The surface covered by the binder centered on a patch of aromatic and aliphatic side chains, bordered by charged residues and loops. It belonged to a 4'-phosphopantetheinyl transferase domain-containing protein from Lachnospiraceae. All structures and binding effects described here were computed, not measured.

Target sequence: MMEKKEGIAVYIYRMQDKRDDKSQSPLFLSRAAARYAFGEGGEGPSKEASFRVEKGLRGKPYFPEYPWLHFSISHSGDFWACAMAAQEVGLDLQQHTKGRREHISKRFFHPLENEYLKKNNYRDFFDVWAAKESYVKFTGSGIGEDFGGFSAASEDGLAKEINGIQLRSIPFSPDYSLCLCAKEIQNVSLYYENA

Starting minibinder, 80 residues: MISPDARNEAKLLRRAVLYEYRRQFGPDALRPGNEDLFRAFLARLRGELDQYSDDFEPIALRVYEELADNGLSVSPFDDN

Modelled complex:
């Protein structure tokens, strides 16, 4: 009897050496994928599973041997994160940094986003950025997306959806913004290792 | 030495600049051979960009080239 995978899982790992992210990413991704697909309770495969990655026509990575398993990767600051789901997902992780971000939003963001950010003295800049990037990753359009032509904010705060696609800000740390994008977000499990 | 805050801000700005470049010049702008057009676009923004590191433009050009060769949906700095 087969069980449907209905939940979205987000996995966060601390990077040990930021300069060696290319060697760490395949290890973290394989670990997260195995945990999502086969569980942590000892019902995983008794043999080594391979989560080989290929890139599609627009460069979005996928698992050719597990086409039902969708994922999105992001890293920022000290952390690497991914979302795993049985539906298309986008995920963006963004470390909060000091500095002036109003010139970025004024020049490149949607007018509604700029009105929202102005009202909160740009406190929520990274939440808006992460929401926008998670949506772009969900659509798979990359740099081809009209980044200033859609809004991840409304008069009342961060948008809960864009064009019928849902957004969820996930509290992870006061120093980071983390946003998940998917067509349907019902249950989200968060797994992370803190130092 | 460049502070972690300035490095992160430069990273965000490079991505935003690429979104706007692609929007202004269309789908053919991110192909091999259009590097001079991208350099000209960066030069128009220089007054806004000067507060960042000396390696802003070389890194932006490398990201341009990787996108032109590999596709538009990913950023080499975020995709790993």
């Amino acid at each position: 009897m087969m069980e449907k995978k209905e939940g979205i899982a987000v996995y966060i790992y601390r990077m040990q050496d930021k300069r060696d992210d290319k060697s760490q990413s395949p290890l973290f991704l394989s670990r997260a994928a195995a945990r999502y697909a086969f569980g942590e309770g000892g019902e995983g495969p008794s043999k080594e599973a391979s989560f080989r990655v290929e890139k599609g026509l627009r460069g979005k990575p996928y698992f050719p041997e597990y086409p039902w398993l969708h994922f999105s990767i992001s890293h920022s600051g000290d952390f690497w994160a991914c979302a795993m789901a049985a539906q298309e997902v986008g995920l963006d992780l963004q470390q909060h940094t000091k500095g002036r971000r109003e010139h970025i939003s004024k020049r490149f963001f949607h007018p509604l986003e700029n009105e929202y950010l102005k009202k909160n003295n740009y406190r929520d800049f990274f939440d808006v950025w992460a929401a926008k990037e998670s949506y772009v990753k969900f659509t798979g359009s990359g740099i081809g997306e009209d980044f200033g032509g859609f809004s991840a904010a409304s008069e009342d705060g961060l948008a809960k959806e864009i064009n019928g696609i849902q957004l969820r800000s996930i509290p992870f740390s006061p120093d980071y913004s983390l946003c998940l994008c998917a067509k349907e977000i019902q249950n989200v499990s968060l797994y992370y290792e803190n130092a | 030495m460049i502070s972690p805050d300035a490095r992160n801000e430069a990273k965000l700005l490079r991505r935003a600049v690429l979104y706007e470049y692609r929007r202004q010049f269309g789908p053919d702008a991110l192909r091999p051979g259009n590097e001079d057009l991208f350099r000209a676009f960066l030069a128009r923004l220089r007054g806004e960009l000067d507060q960042y590191s000396d390696d802003f433009e070389p890194i932006a050009l490398r990201v341009y080239e990787e996108l032109a060769d590999n596709g538009l949906s990913v950023s080499p700095f975020d995709d790993n």

In this first baseline, the binder's helix 1 supplied most of the interface. Its Leu12, Leu13 and Ala16 lay against target Ile104, Phe108, Phe125, Phe126 and Trp129, while its Arg15 and Tyr19 engaged target Glu133.

When Glu48 to Trp was introduced in binder helix 2, the predicted complex was weaker. The glutamate had formed a salt bridge with target Arg107, whereas tryptophan lay against target His103, Ile104, Arg107 and Phe108. The broader contact apparently did not repay the lost charge pair and the loosening around target Thr97 and Lys98.

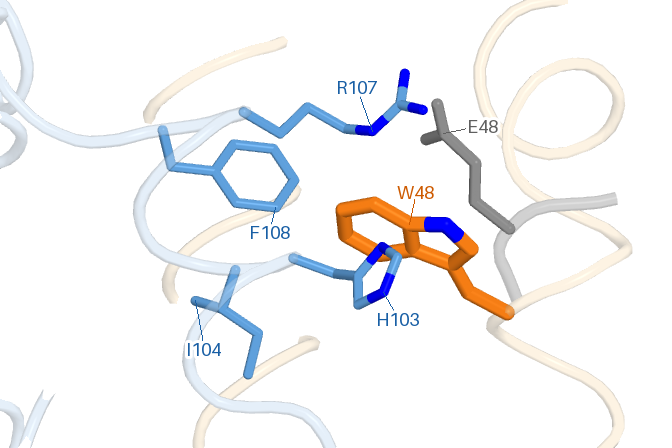
Glu48 to Trp, with the old side chain gray, the new one orange, and target His103, Ile104, Arg107 and Phe108 blue. These views use one predicted model apiece and draw its polar contacts as dashes; the description keeps to bonds found in a majority of the models.

Assuming the binder acquired Asn8 to Tyr in helix 1, the complex was expected to be less stable. Asparagine had hydrogen-bonded to target Gln94 and Thr97. Tyrosine gave up those bonds, reached target Ser76 and bonded to the backbone of neighboring Gly77. The binder shifted, suggesting that the ring was too large for this polar site.

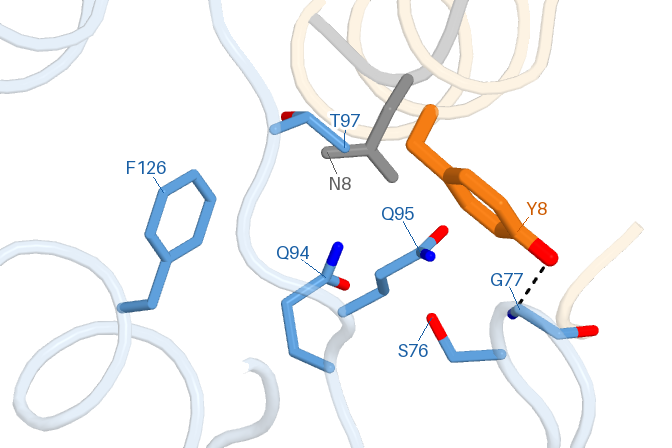
Asn8 to Tyr among target Ser76, Gly77, Gln94 and Thr97.

The Asp5 to Thr edit, early in helix 1, hurt predicted binding. Aspartate had touched target Thr97 and Lys98 and hydrogen-bonded to the latter's backbone. Threonine kept only the Thr97 contact, and the binder moved. Its hydroxyl was probably a poor substitute for the carboxylate in anchoring this end of the helix.

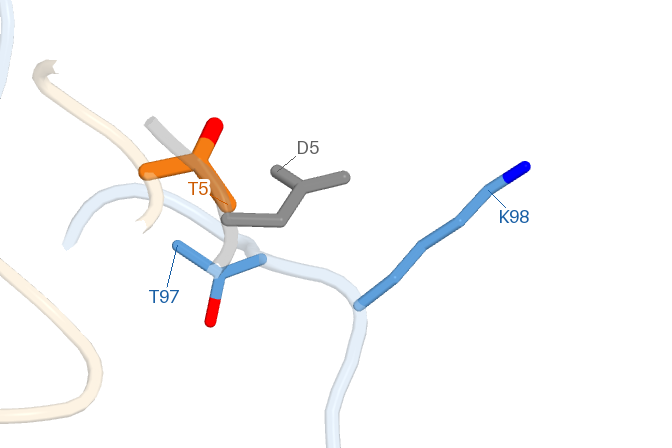
Asp5 to Thr beside target Thr97 and Lys98.

Against the target, Glu9 to Met in helix 1 made for a better predicted binder. Glutamate had rested on target Arg100, and methionine covered target Gly99 as well, plausibly because a flexible, nonpolar chain settled more easily along that loop. The binder repositioned, pairing its Glu20 with target Arg107 and bringing its Phe56 onto target His103. This mutant became the baseline.

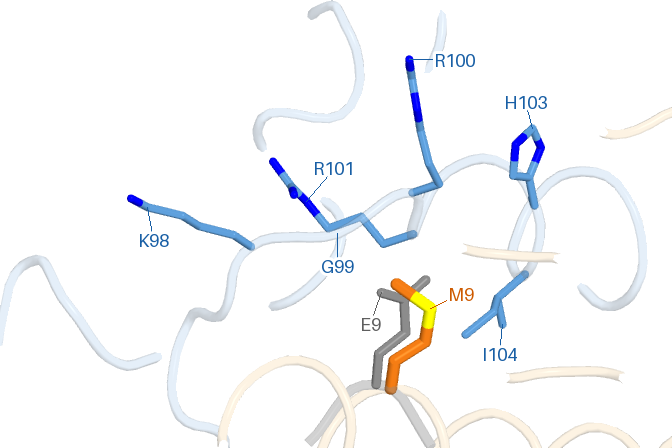
Glu9 to Met near target Gly99, Arg100, Arg101 and Ile104.

With Glu20 to Met introduced in helix 1, the modelled complex was much weaker. Methionine preserved the contact with target Phe108 but could not form the salt bridge to target Arg107. Binder Asp5 and Asn8 also lost hydrogen bonds, so the cost may have extended well beyond the missing charge.

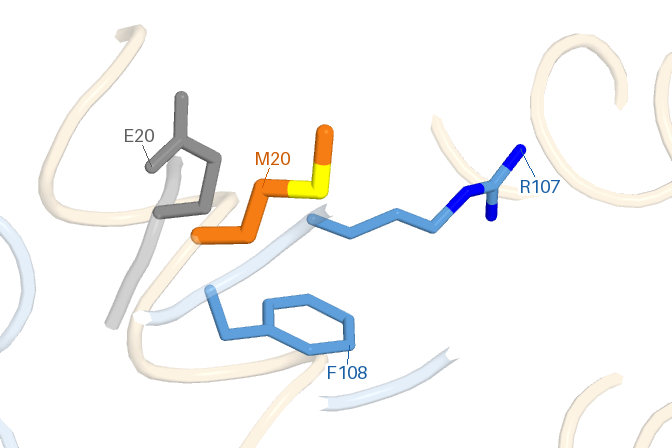
Glu20 to Met beside target Arg107 and Phe108.

Once the binder acquired Leu12 to Phe in helix 1, the complex was predicted to be far less stable. Leucine had fitted against target Phe125 and Trp129, while phenylalanine kept Trp129 and traded Phe125 for target Ile104. Hydrogen bonds from binder Asp5 and Asn8 disappeared again, as though the rigid ring kept the helix from seating fully.

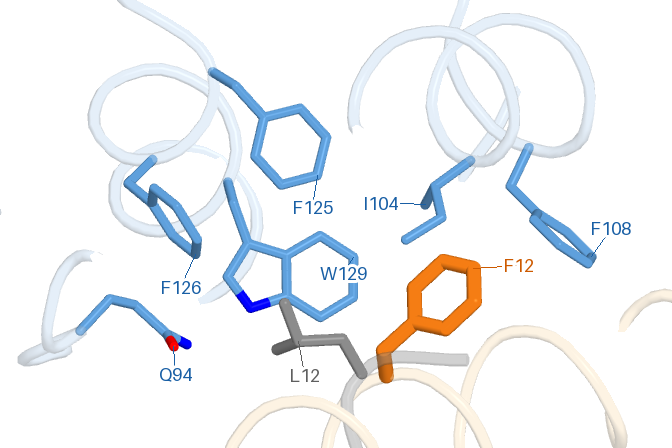
Leu12 to Phe among target Ile104, Phe125, Phe126 and Trp129.

The Leu18 to Ala edit in helix 1 badly hurt computed binding. Leucine had leaned on target Ile143, whereas alanine made no lasting contact with the target. Lost hydrophobic packing was a likely contributor, and binder Val17 also came away from target Phe108.

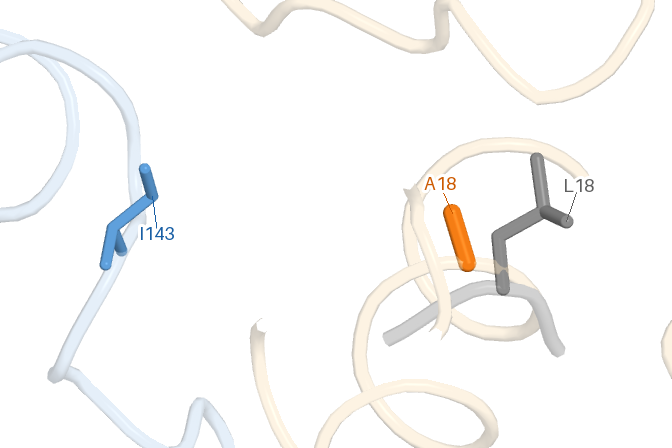
Leu18 to Ala beside target Ile143.

Met9 to Val in helix 1 made for a much worse predicted binder. Where methionine had lain along target Gly99 and Arg100, valine only grazed target Thr97 and Arg100, and binder Asp5 let go of target Lys98. Taken with the earlier glutamate, this suggested that the position needed reach as well as nonpolar character.

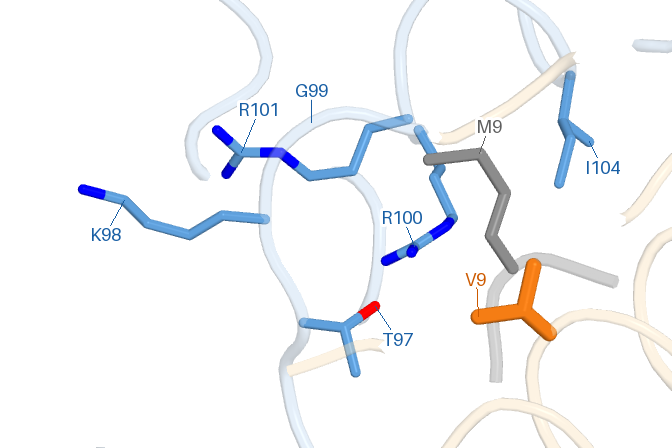
Met9 to Val near target Thr97, Lys98, Gly99 and Arg100.

When Tyr52 to Asp was introduced in the loop after helix 2, the computed complex was weaker. The tyrosine had rested against target His103, but aspartate found no steady partner. Farther away, binder Leu18 and Tyr19 left target Ile143. A short, charged side chain presumably could not replace the ring's packing surface.

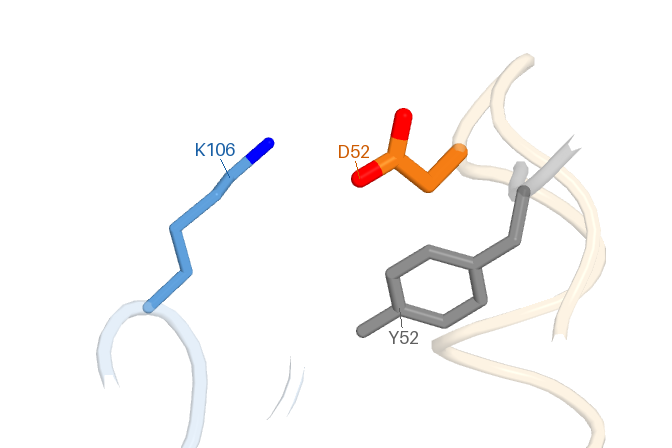
Tyr52 to Asp near target Lys106, with the old binder laid onto the new pose.

Assuming the binder took on Glu57 to Lys in helix 3, the complex was expected to be more stable. Neither residue held a contact with the target, so any effect was probably indirect. Nearby, binder Ser53 gained hydrogen bonds to target Arg100 and His103, and in helix 1, Met9 reached target Ile104. The edit joined Met9 in the baseline.

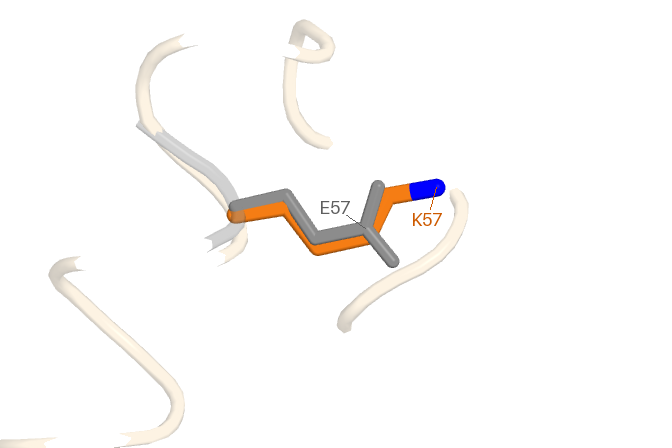
Glu57 to Lys, with no target residue close enough to be drawn.

The Leu45 to Gly edit in helix 2 sharply reduced predicted binding. Leucine had only brushed target Arg107, and glycine made no steady contact. Binder Val17 lost target Phe108, and binder Glu20 lost its salt bridge. With so little direct contact at stake, glycine may have acted by loosening helix 2 and its support for helix 1.

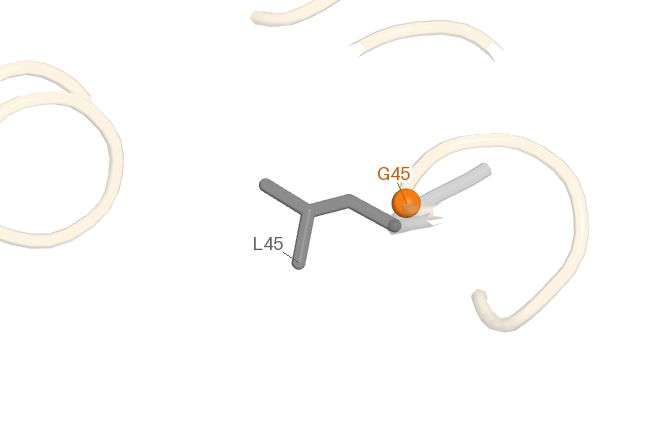
Leu45 to Gly, with the old binder laid onto the new pose and no target residue near enough to draw.

Against the target, Glu20 to Pro in helix 1 made for a far worse binder in the prediction. Both the salt bridge to target Arg107 and the contact with target Phe108 vanished, and the binder shifted. Proline lacks the backbone amide hydrogen that a helix uses, so distortion probably added to those losses.

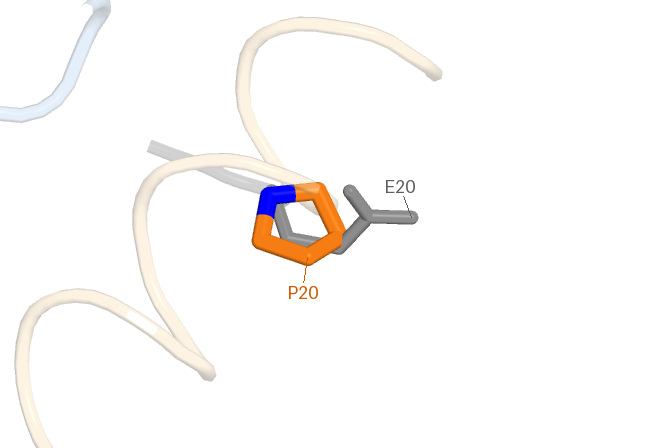
Glu20 to Pro, with the old binder superimposed on the new pose and no target residue within drawing range.

When Pro76 to Asp was introduced in binder helix 4, the predicted complex was tighter. Neither side chain touched the target consistently. Binder Arg22 gained a salt bridge to target Asp146, while binder Glu20 lost its bridge to target Arg107 and binder Leu12 left target Phe125. This mixed exchange did not clearly explain the gain. The edit was carried into the baseline alongside Met9 and Lys57.

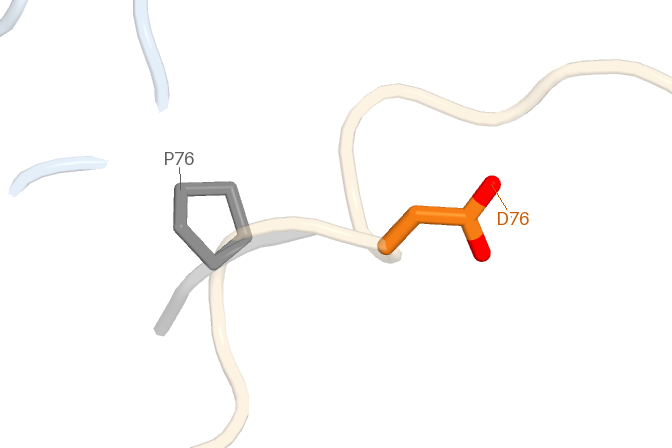
Pro76 to Asp, with the old binder laid onto the new pose and no target residue close enough to show.

With the binder carrying Val17 to Asn in helix 1, the complex was expected to be less stable. Both residues touched target Phe108, but a polar amide was probably a poorer partner for that ring. Binder Arg22 also lost its salt bridge to target Asp146, although some contacts returned near the start of the helix.

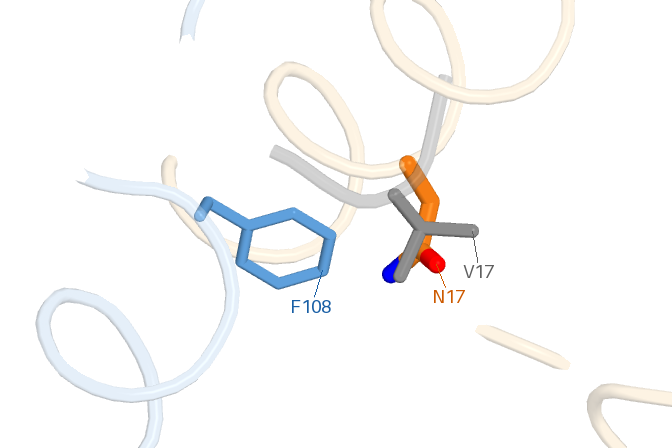
Val17 to Asn beside target Phe108.

The Ala16 to Phe edit in helix 1 greatly hurt modelled binding. Alanine had nestled against target Phe108 and Trp129, while phenylalanine kept only Phe108. The binder shifted, pulling its Leu13 off target Ile104 and its Val17 off target Phe108. There appeared to be too little room for a ring here.

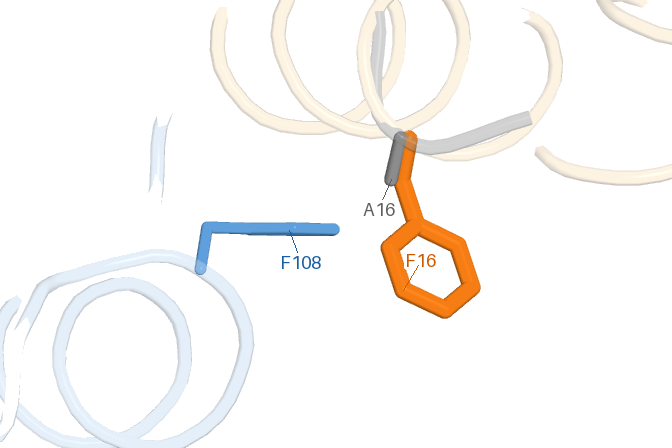
Ala16 to Phe beside target Phe108, with the old binder laid onto the new pose.

The best design combined Glu9 to Met, Glu57 to Lys and Pro76 to Asp. It was predicted to bind far better than the start, and its interface was modelled with confidence.

Final sequence: MISPDARNMAKLLRRAVLYEYRRQFGPDALRPGNEDLFRAFLARLRGELDQYSDDFKPIALRVYEELADNGLSVSDFDDN

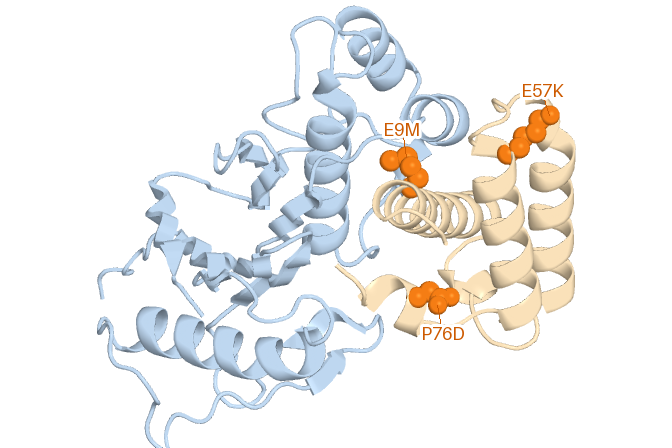
The whole final complex, with the target pale blue, the binder pale orange and the side chains that differ from the start as orange spheres.

Overall, the predictions favored a binder helix with closely fitted nonpolar side chains, Leu12, Leu13, Ala16 and Val17, over target Ile104, Phe108 and Trp129, and a long, flexible Met9 beside target Gly99. Around these they favored binder Asp5 and Asn8 hydrogen-bonding to target Lys98 and Thr97, an acidic Glu48 facing target Arg107, and an aromatic Tyr52 on target His103. Binder Arg15 and Tyr19 engaged target Glu133, and binder Arg22 paired with target Asp146, though none of the three was varied. Away from direct contact, binder Lys57 and Asp76 were preferred.

Binder Leu18 and Glu20 also outperformed their replacements, although the final design lacked their respective contacts with target Ile143 and Arg107, leaving the reasons uncertain. On the binder, the predictions argued against rings at positions 8, 12, 16 and 48, short replacements at 9, 18, 45 and 52, a polar amide at 17, and giving up the acids at 5 and 20.